# Nanobody mutations at the helical surface of FAM136A

FAM136A is a small mitochondrial protein, represented here by a tetrapod sequence. The site is a helical surface where polar and hydrophobic side chains lie side by side, and the binder is a 118-residue nanobody (VHH). All structures and binding effects described here are model predictions, not experimental findings.

Target sequence: MAEEQQNRLQNAIDTMVKSLERDNIRKMQGKMFRCSAQCCEDNGASMQQVHHCIERCHTPLAQAQSLVTNELERFQNRLARCTMHCNDKAKDSFDSGSKEAQVKAQLEGCVIKCAEEHMNLIPSMTKKLKDALAQADK

Starting nanobody: QVQLQESGGGLVQAGGSLRLSCAGSGRGFSYLPLAWFRQAPGKEREFVSSIKWLGVGPVYRDSVKGRFTIARDNAANAVYLQMNSLKPEDTAVYYCAAHNQLFNQYYWGQGTQVTVSS

A model of the two together, with the target as the first chain:
């Protein structure tokens, strides 16, 4: 049950990342290679100038990497806070004398809700990332 | 769900080189941050190097900068650690690690022994 919801979340995130790579990041990577090739065409540049030029070509891809990584971290932090709240509520119920089976069912249901609510965030998260990647591609 | 298997360790003389490989499998491997850690006898496991999913801006422990190079090959589902100018203090079990940020879970390989003789 909780494992099934985790698998569903992982699958949805996998799909999102593949979409971002296919639709946005792949183009940025192609631009990076073309940019790097142009750096090598300057016959008057020193070796260090060529390497620095190539390094600058990686900036949009570095931004893309950070944007996706940071958003996944933010998503995880939100999910973790949600499940921590579930644990707190379950402990309160247990300390108030609720039966163990009832507390366990309450906890499981709460965690499933956290997973479902965070599944619903993925479409807006995808749009946010695509917009941010388009900005980085400029 | 991610499985990691290291290889390429062994015995080498100081000043020598080794290339460690980590073969990965499982969902999401191609976009997970990957890292190498090491643990010498009687010491805590310590960070060596990491690389993000697009391979830009790898990070190194200060004591290995300039000697070690991390690279990833998503087509081969692998990460590598090229170790040059090895020193006896590099002797350790080297572990490949992946961080699933979505669930804040870490996956570890079994480790590969690197021994550097003086």
């Amino acid at each position: 049950m909780a494992e099934e919801q985790q698998n569903r979340l992982q699958n949805a995130i996998d799909t999102m990342v593949k979409s971002l790579e296919r639709d946005n990041i792949r183009k940025m990577q192609g631009k990076m290679f073309r940019c790097s090739a142009q750096c090598c065409e300057d016959n008057g540049a020193s070796m260090q100038q060529v390497h620095h030029c190539i390094e600058r070509c990686h900036t949009p891809l570095a931004q893309a990497q950070s944007l996706v990584t940071n958003e996944l971290e933010r998503f995880q932090n939100r999910l973790a806070r949600c499940t921590m709240h579930c644990n707190d509520k379950a402990k309160d119920s247990f300390d108030s004398g609720s039966k163990e089976a009832q507390v366990k069912a309450q906890l499981e249901g709460c965690v499933i809700k956290c997973a479902e609510e965070h599944m619903n965030l993925i479409p807006s998260m995808t749009k946010k990332l695509k917009d941010a990647l388009a900005q980085a591609d400029k | 769900q991610v499985q990691l298997q290291e290889s390429g360790g062994g015995l080498v003389q100081a000043g020598g080189s080794l290339r460690l490989s980590c073969a990965g499998s499982g969902r999401g491997f191609s976009y997970l941050p990957l890292a190498w850690f090491r643990q010498a006898p009687g010491k805590e496991r310590e960070f060596v190097s990491s690389i993000k999913w697009l391979g830009v801006g790898p990070v190194y422990r200060d004591s290995v900068k300039g000697r070690f190079t991390i690279a990833r090959d998503n087509a081969a589902n692998a990460v590598y650690l090229q170790m040059n100018s090895l020193k006896p203090e590099d002797t350790a079990v080297y572990y490949c690690a992946a961080h699933n940020q979505l669930f804040n879970q870490y996956y570890w390989g079994q480790g590969t022994q690197v021994t550097v003789s003086s």

Numbering runs sequentially along each chain, without an antibody scheme. Every mutation is in the nanobody, and each candidate is compared with the parent sequence, the best design up to that point.

## CDR2 and the neighbouring CDR1

The first candidate is L54W. In CDR2, L54 rests against target I25, L61 and Q65, and its backbone hydrogen-bonds to Q65. The modelled interface deteriorates. No reliable binding pose emerges, perhaps because the indole is too bulky for the space leucine fills.

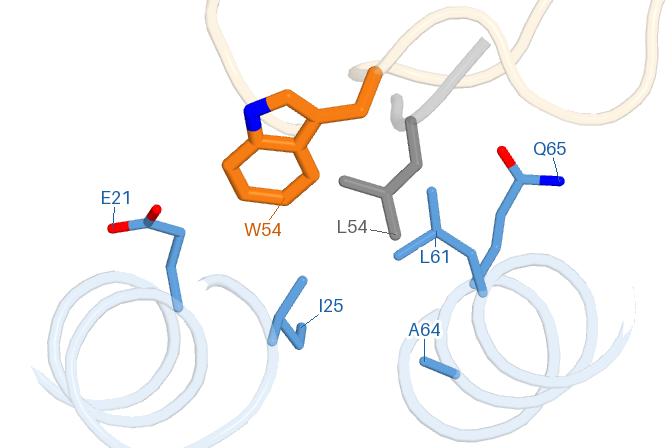
L54W laid onto the parent's pose near target I25, L61 and Q65, with the old side chain gray, the new one orange and target residues blue. Here and below, any dashes link polar atoms that lie close in one sampled model; the discussion ignores those that don't recur across predictions.

L54H puts a smaller, polar ring against the same three target residues. Again the modelled interface deteriorates, and the pose is uncertain. Histidine is probably a poor partner for the aliphatic target I25 and L61.

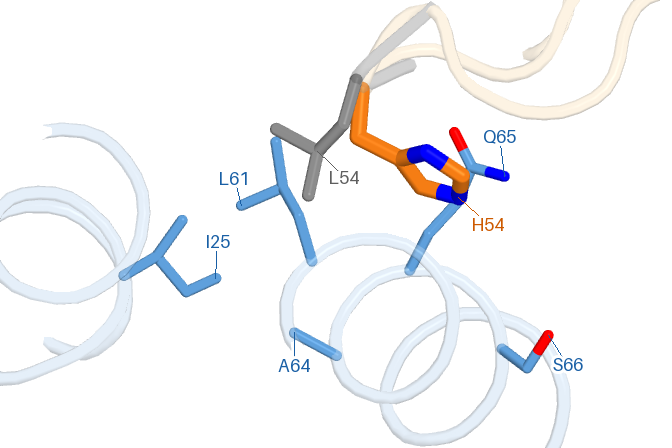
L54H laid onto the parent's pose near target I25, L61 and Q65.

R27H+Y31K+K52L spans two loops. In CDR1, R27 hydrogen-bonds to target N11 and lies against D14, while Y31 hydrogen-bonds to target Q10 and D14 and covers V17. K52 in CDR2 touches target Q65. The modelled interface deteriorates, with no dependable pose. Losing the tyrosine's combination of ring and hydroxyl may matter, but the three mutations cannot be separated.

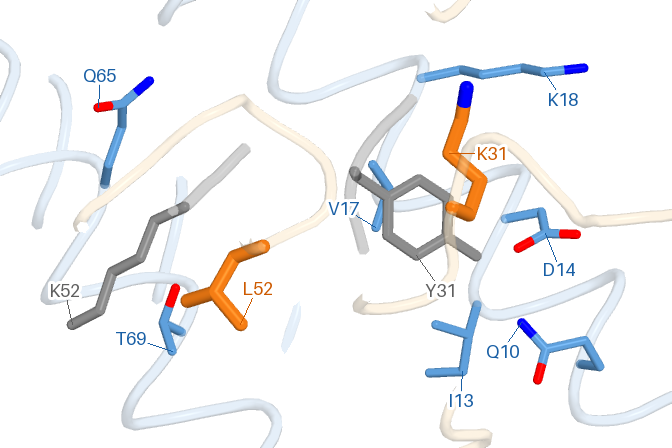
Y31K and K52L with target Q10, D14, V17 and Q65.

## CDR3 and CDR2 contacts

F103Y adds a hydroxyl to a CDR3 ring that sits among target Q6, L9, Q10 and L79. This deteriorates the modelled interface and leaves the pose unresolved. A plausible cost is burying a polar group beside the target's leucines.

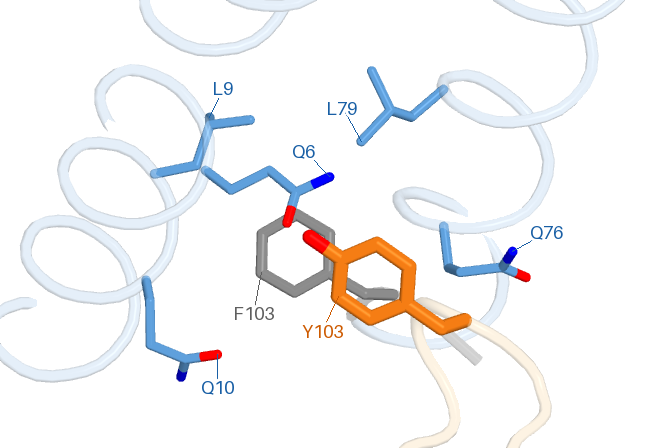
F103Y laid onto the parent's pose near target Q6, L9, Q10 and L79.

L54V+V56F shortens the leucine beside target I25, L61 and Q65 and enlarges V56, which touches target L61 and A62 and bonds to Q65 through its backbone. The modelled interface deteriorates. Without a trustworthy pose, a gap at 54 and crowding at 56 are both possible explanations.

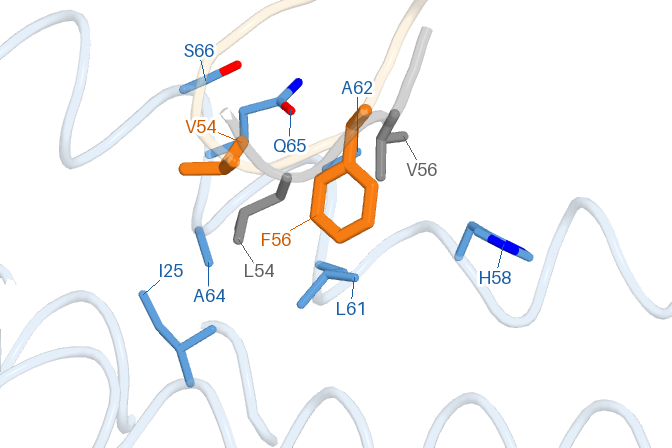
L54V and V56F laid onto the parent's pose near target I25, L61, A62 and Q65.

Y31L+Q101R+L102N replaces the tyrosine over target Q10, D14 and V17, a CDR3 glutamine that grazes target T69, L72, E73 and Q76, and a leucine nestled against target L9, Q10, I13 and F75. The modelled interface deteriorates here too, and no pose is well supported. Giving up two packing side chains at once may be too much, though neither change is isolated.

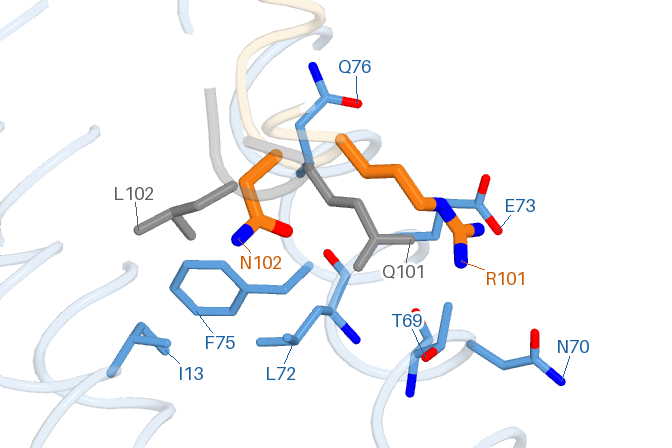
Q101R and L102N laid onto the parent's pose near target I13, L72, E73, F75 and Q76.

## Around target Q10 and N11

R27Q+Y106R changes the arginine that meets target N11 and D14, along with a CDR3 tyrosine that has no lasting target contact. The modelled interface improves, and this candidate becomes the parent sequence. Q27 keeps the hydrogen bond to target N11 and now leans on Q10, while R106 makes no stable contact. A neutral amide may suit these target amides, but either mutation could supply the gain.

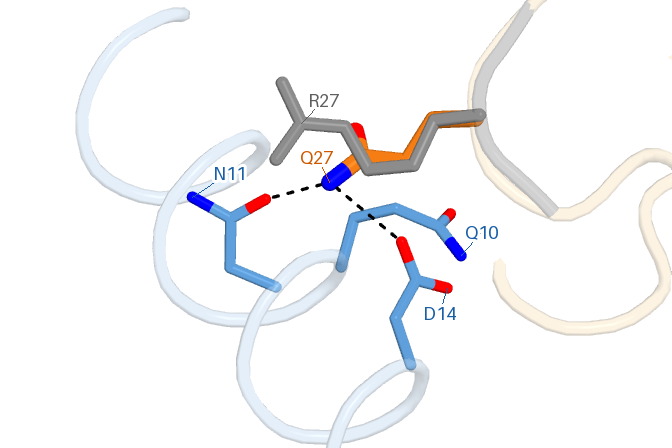
R27Q with target Q10, N11 and D14.

N100A+F103L alters two CDR3 residues: N100 hydrogen-bonds to target Q10, and F103 lies against target Q6, L9 and Q10. The modelled interface deteriorates sharply, with no credible pose. Removing a hydrogen-bonding group and an aromatic ring together probably undermines the hold on this helix.

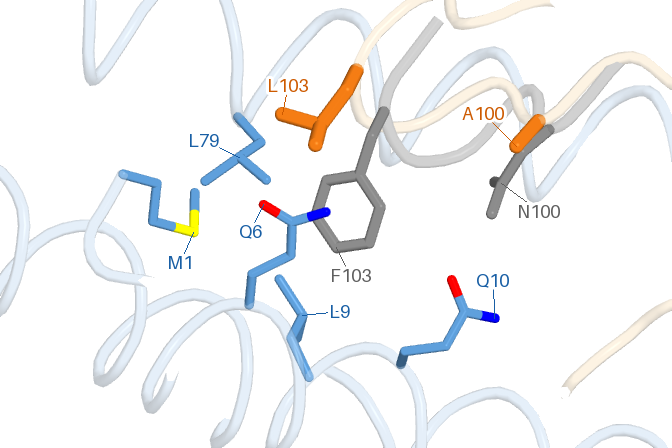
N100A and F103L laid onto the parent's pose near target Q6, L9, Q10 and L79.

## Positions 54, 105 and 32

L54F tries another ring in place of the leucine against target I25, L61 and Q65. The result is a deterioration of the modelled interface. The nanobody adopts a different pose, with F54 against target L9, Q10 and L79. This suggests that the original site accommodates leucine's shape more readily than a ring.

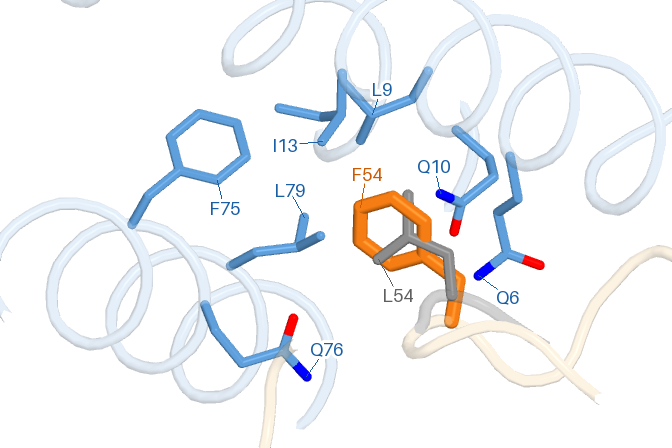
L54F near target L9, Q10 and L79, with the parent laid onto the new pose.

Q105K replaces a CDR3 glutamine that only brushes target Q6. The modelled interface is essentially unchanged, so the parent stays. K105 has no persistent contact, consistent with a peripheral position.

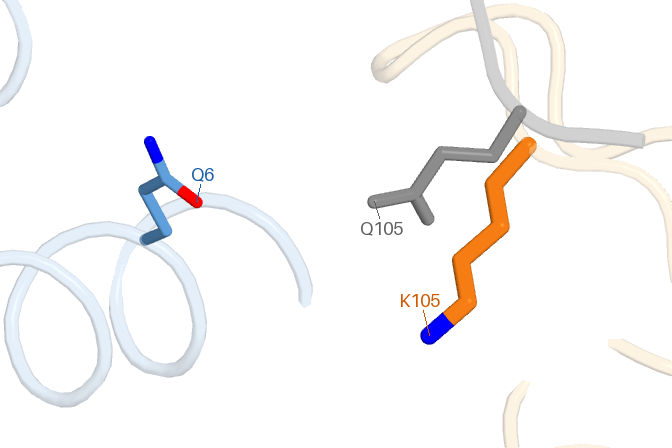
Q105K with target Q6.

L32M changes a CDR1 residue with no regular target contact. The modelled interface improves greatly, and the mutation joins the parent sequence. M32 forms no stable contact either, although nanobody N104 now rests against target Q76. The contacts do not explain a gain this large; methionine may act indirectly by supporting the loops.

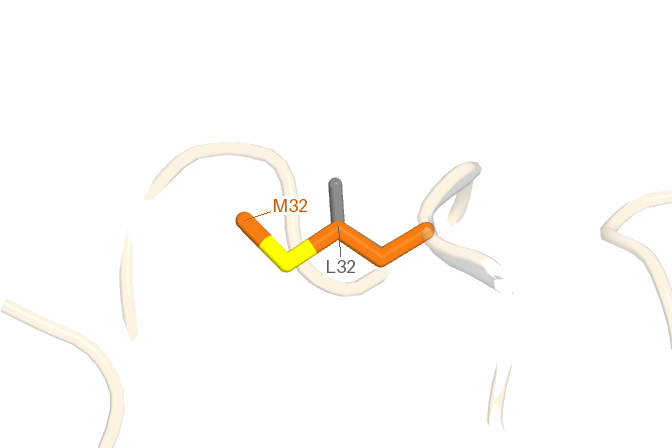
L32M, with no target residue close enough to be drawn.

## The centre of CDR3

N100D+Q101K+L102G rewrites three consecutive residues. N100 hydrogen-bonds to target Q10, Q101 now bonds to the backbone of target T69, and L102 lies against target L9, Q10, I13 and F75. The modelled interface improves, and all three mutations are carried forward.

The pose shifts. D100 hydrogen-bonds to target Q6 and Q10, K101 to target N77, and the G102 backbone to target Q76 and T83. In CDR1, S30 gains a hydrogen bond to target D14, while Q27 and Y31 give up their hydrogen bonds but stay in contact. Glycine may let the backbone approach the helix, and F103 now reaches further hydrophobic surface, though no single mutation can take the credit.

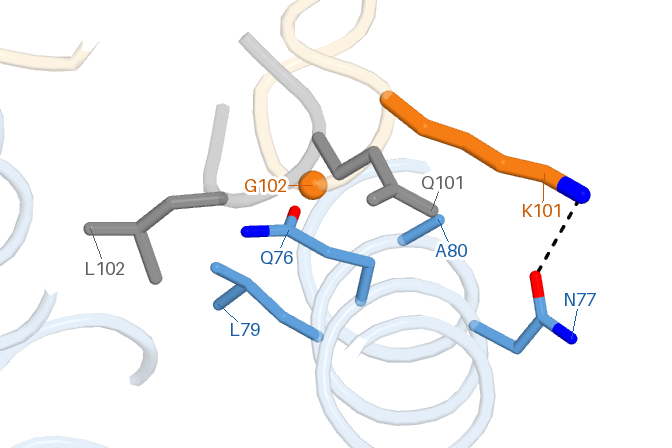
Q101K and L102G near target Q76, N77, L79 and A80, with the parent laid onto the new pose.

## The rim of the interface

G26N+L54I+Y107K touches all three loops. G26 has no consistent target contact, L54 now only skims target I25 and Q65, and Y107 hydrogen-bonds to target Q6. The modelled interface deteriorates. N26 grazes target D14 and K18, I54 meets target Q65, and K107 loses the bond to Q6. Nanobody Q1 gains a backbone bond to target N7, but Y31 leaves target V17. The lost tyrosine contacts are plausible causes.

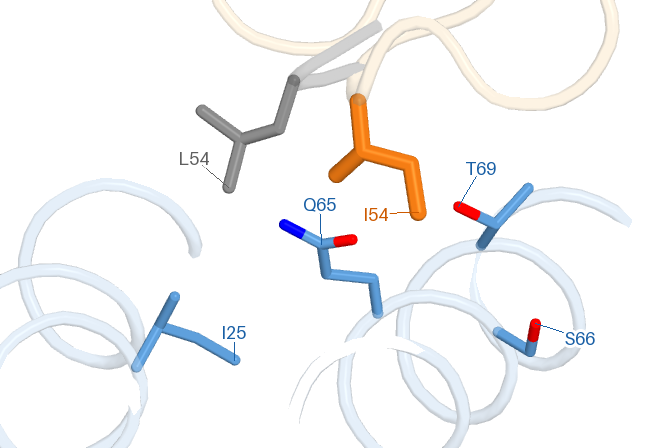
L54I with target I25, Q65 and T69.

Q105K is tried on the current parent, where Q105 hydrogen-bonds to target Q6. The modelled interface holds level, and the mutation is not kept. K105 lies against target Q6, while D100 loses its bond to that residue, suggesting that these particular bonds are dispensable.

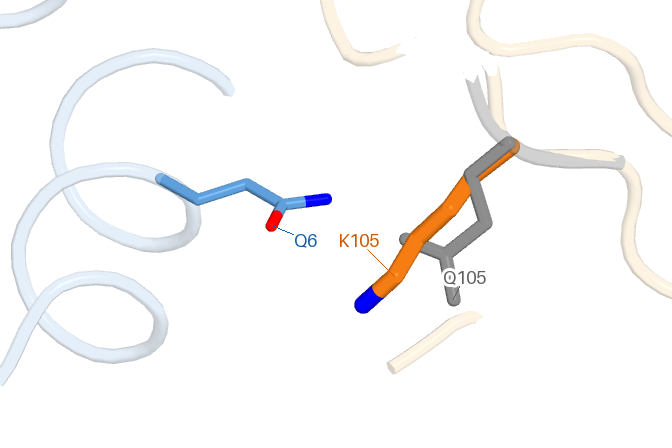
Q105K beside target Q6.

## The aromatic contacts

G28K+Y31F+L54W replaces a CDR1 glycine lightly touching target Q10 and D14, the tyrosine over target Q10, I13, D14 and V17, and the leucine skimming target I25 and Q65. Together they deteriorate the modelled interface. K28 hydrogen-bonds to target N7 and Q10, F31 meets target Q10, I13 and Q76, and W54 spreads over target E21, I25, Q65 and V68. However, Q27 loses target N11, and W53 loses target V68 and T69. The new contacts seem to displace established ones.

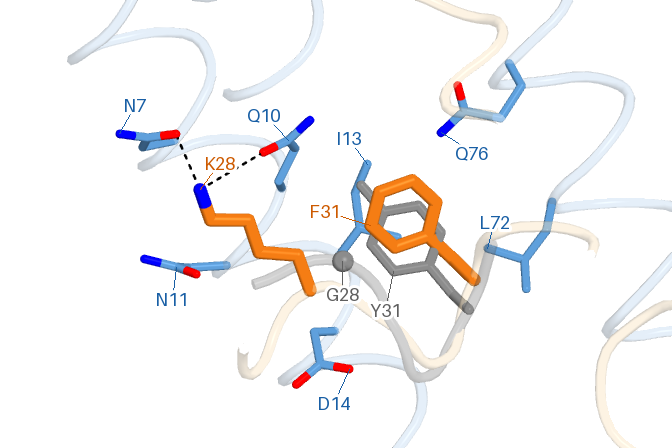
G28K and Y31F with target N7, Q10, I13, D14 and Q76.

In M32Y+F103Y+N104F, the outgoing M32 just reaches target Q10, F103 sits among target Q6, L9, L79, T83, V111 and A115, and N104 hydrogen-bonds to target T83. The modelled interface deteriorates severely. Y32 bonds to target Q10, F104 trades the hydrogen bond for contact with target A80 and M84, and K52 gains target T69. Y103 retains only target Q6, L79 and V111. The hydroxyl may again disturb hydrophobic packing, although losing M32 or N104 could matter as much.

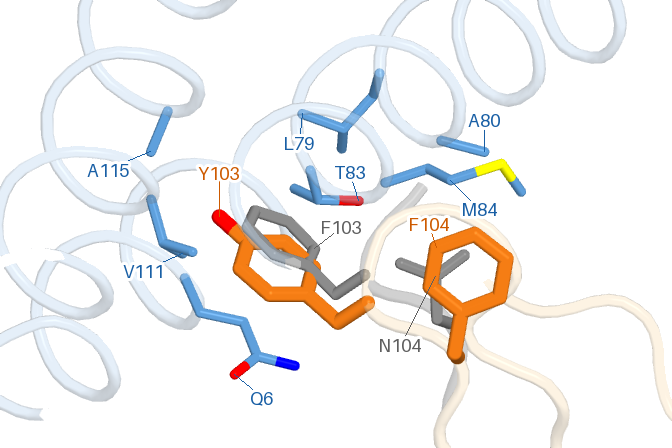
F103Y and N104F with target Q6, L79, A80, T83, M84, V111 and A115.

W53T+Q105K replaces the CDR2 tryptophan covering target V17, V68 and T69 and the glutamine bonded to target Q6. The modelled interface stays about the same, and the parent is retained. T53 touches target T69 and L72 and bonds to T69 through its backbone, while K105 bonds to target Q6. Nanobody Q1, S30 and K52 pick up contacts, while Y31 loses target V17 and D100 its bond to target Q6. Since Q105K alone is neutral, the new contacts probably offset the missing indole.

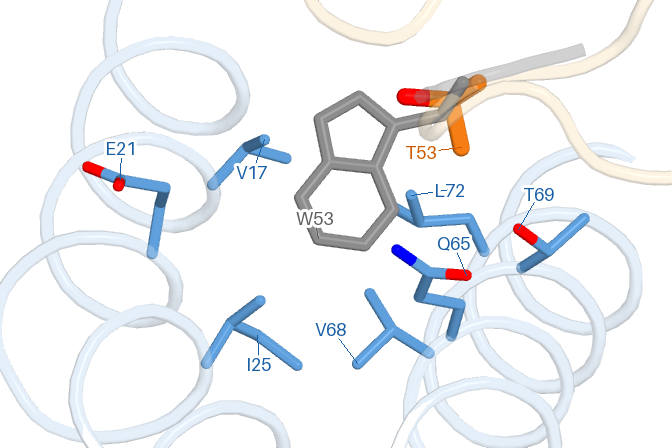
W53T with target V17, V68, T69 and L72.

## The whole interface

The best design carries R27Q+L32M+N100D+Q101K+L102G+Y106R. Its modelled interface is greatly improved over the start and is predicted with confidence.

Final nanobody: QVQLQESGGGLVQAGGSLRLSCAGSGQGFSYMPLAWFRQAPGKEREFVSSIKWLGVGPVYRDSVKGRFTIARDNAANAVYLQMNSLKPEDTAVYYCAAHDKGFNQRYWGQGTQVTVSS

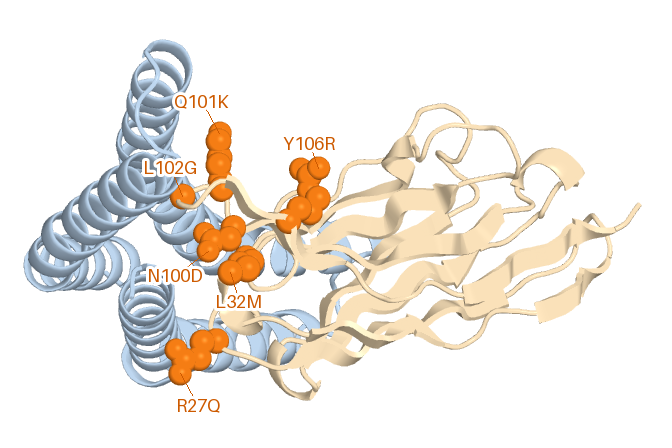
The final complex, with the target pale blue, the nanobody pale orange and side chains that differ from the start as orange spheres.

The predictions favor a CDR3 with phenylalanine at 103, set against target L9, L79, V111 and A115, and polar partners around it: D100 for target Q6 and Q10, K101 for N77, the G102 backbone for Q76 and T83, N104 for T83 and Y107 for Q6. Positions 100 to 102 are supported only as a set.

In CDR1 they favor Y31 across target Q10, I13, D14 and V17, with S30 bonding to target D14, Q27 beside target N11, and methionine at 32, whose benefit appears indirect. In CDR2, K52 forms a salt bridge with target E73, and W53 and V56 cover the surface around target T69. Position 53 also tolerates threonine, and 105 tolerates lysine.

The predictions weigh against rings at nanobody position 54 and tyrosine at 103. Every candidate replacing Y31 or L54 also fares worse, though many carry other mutations, so both are best retained.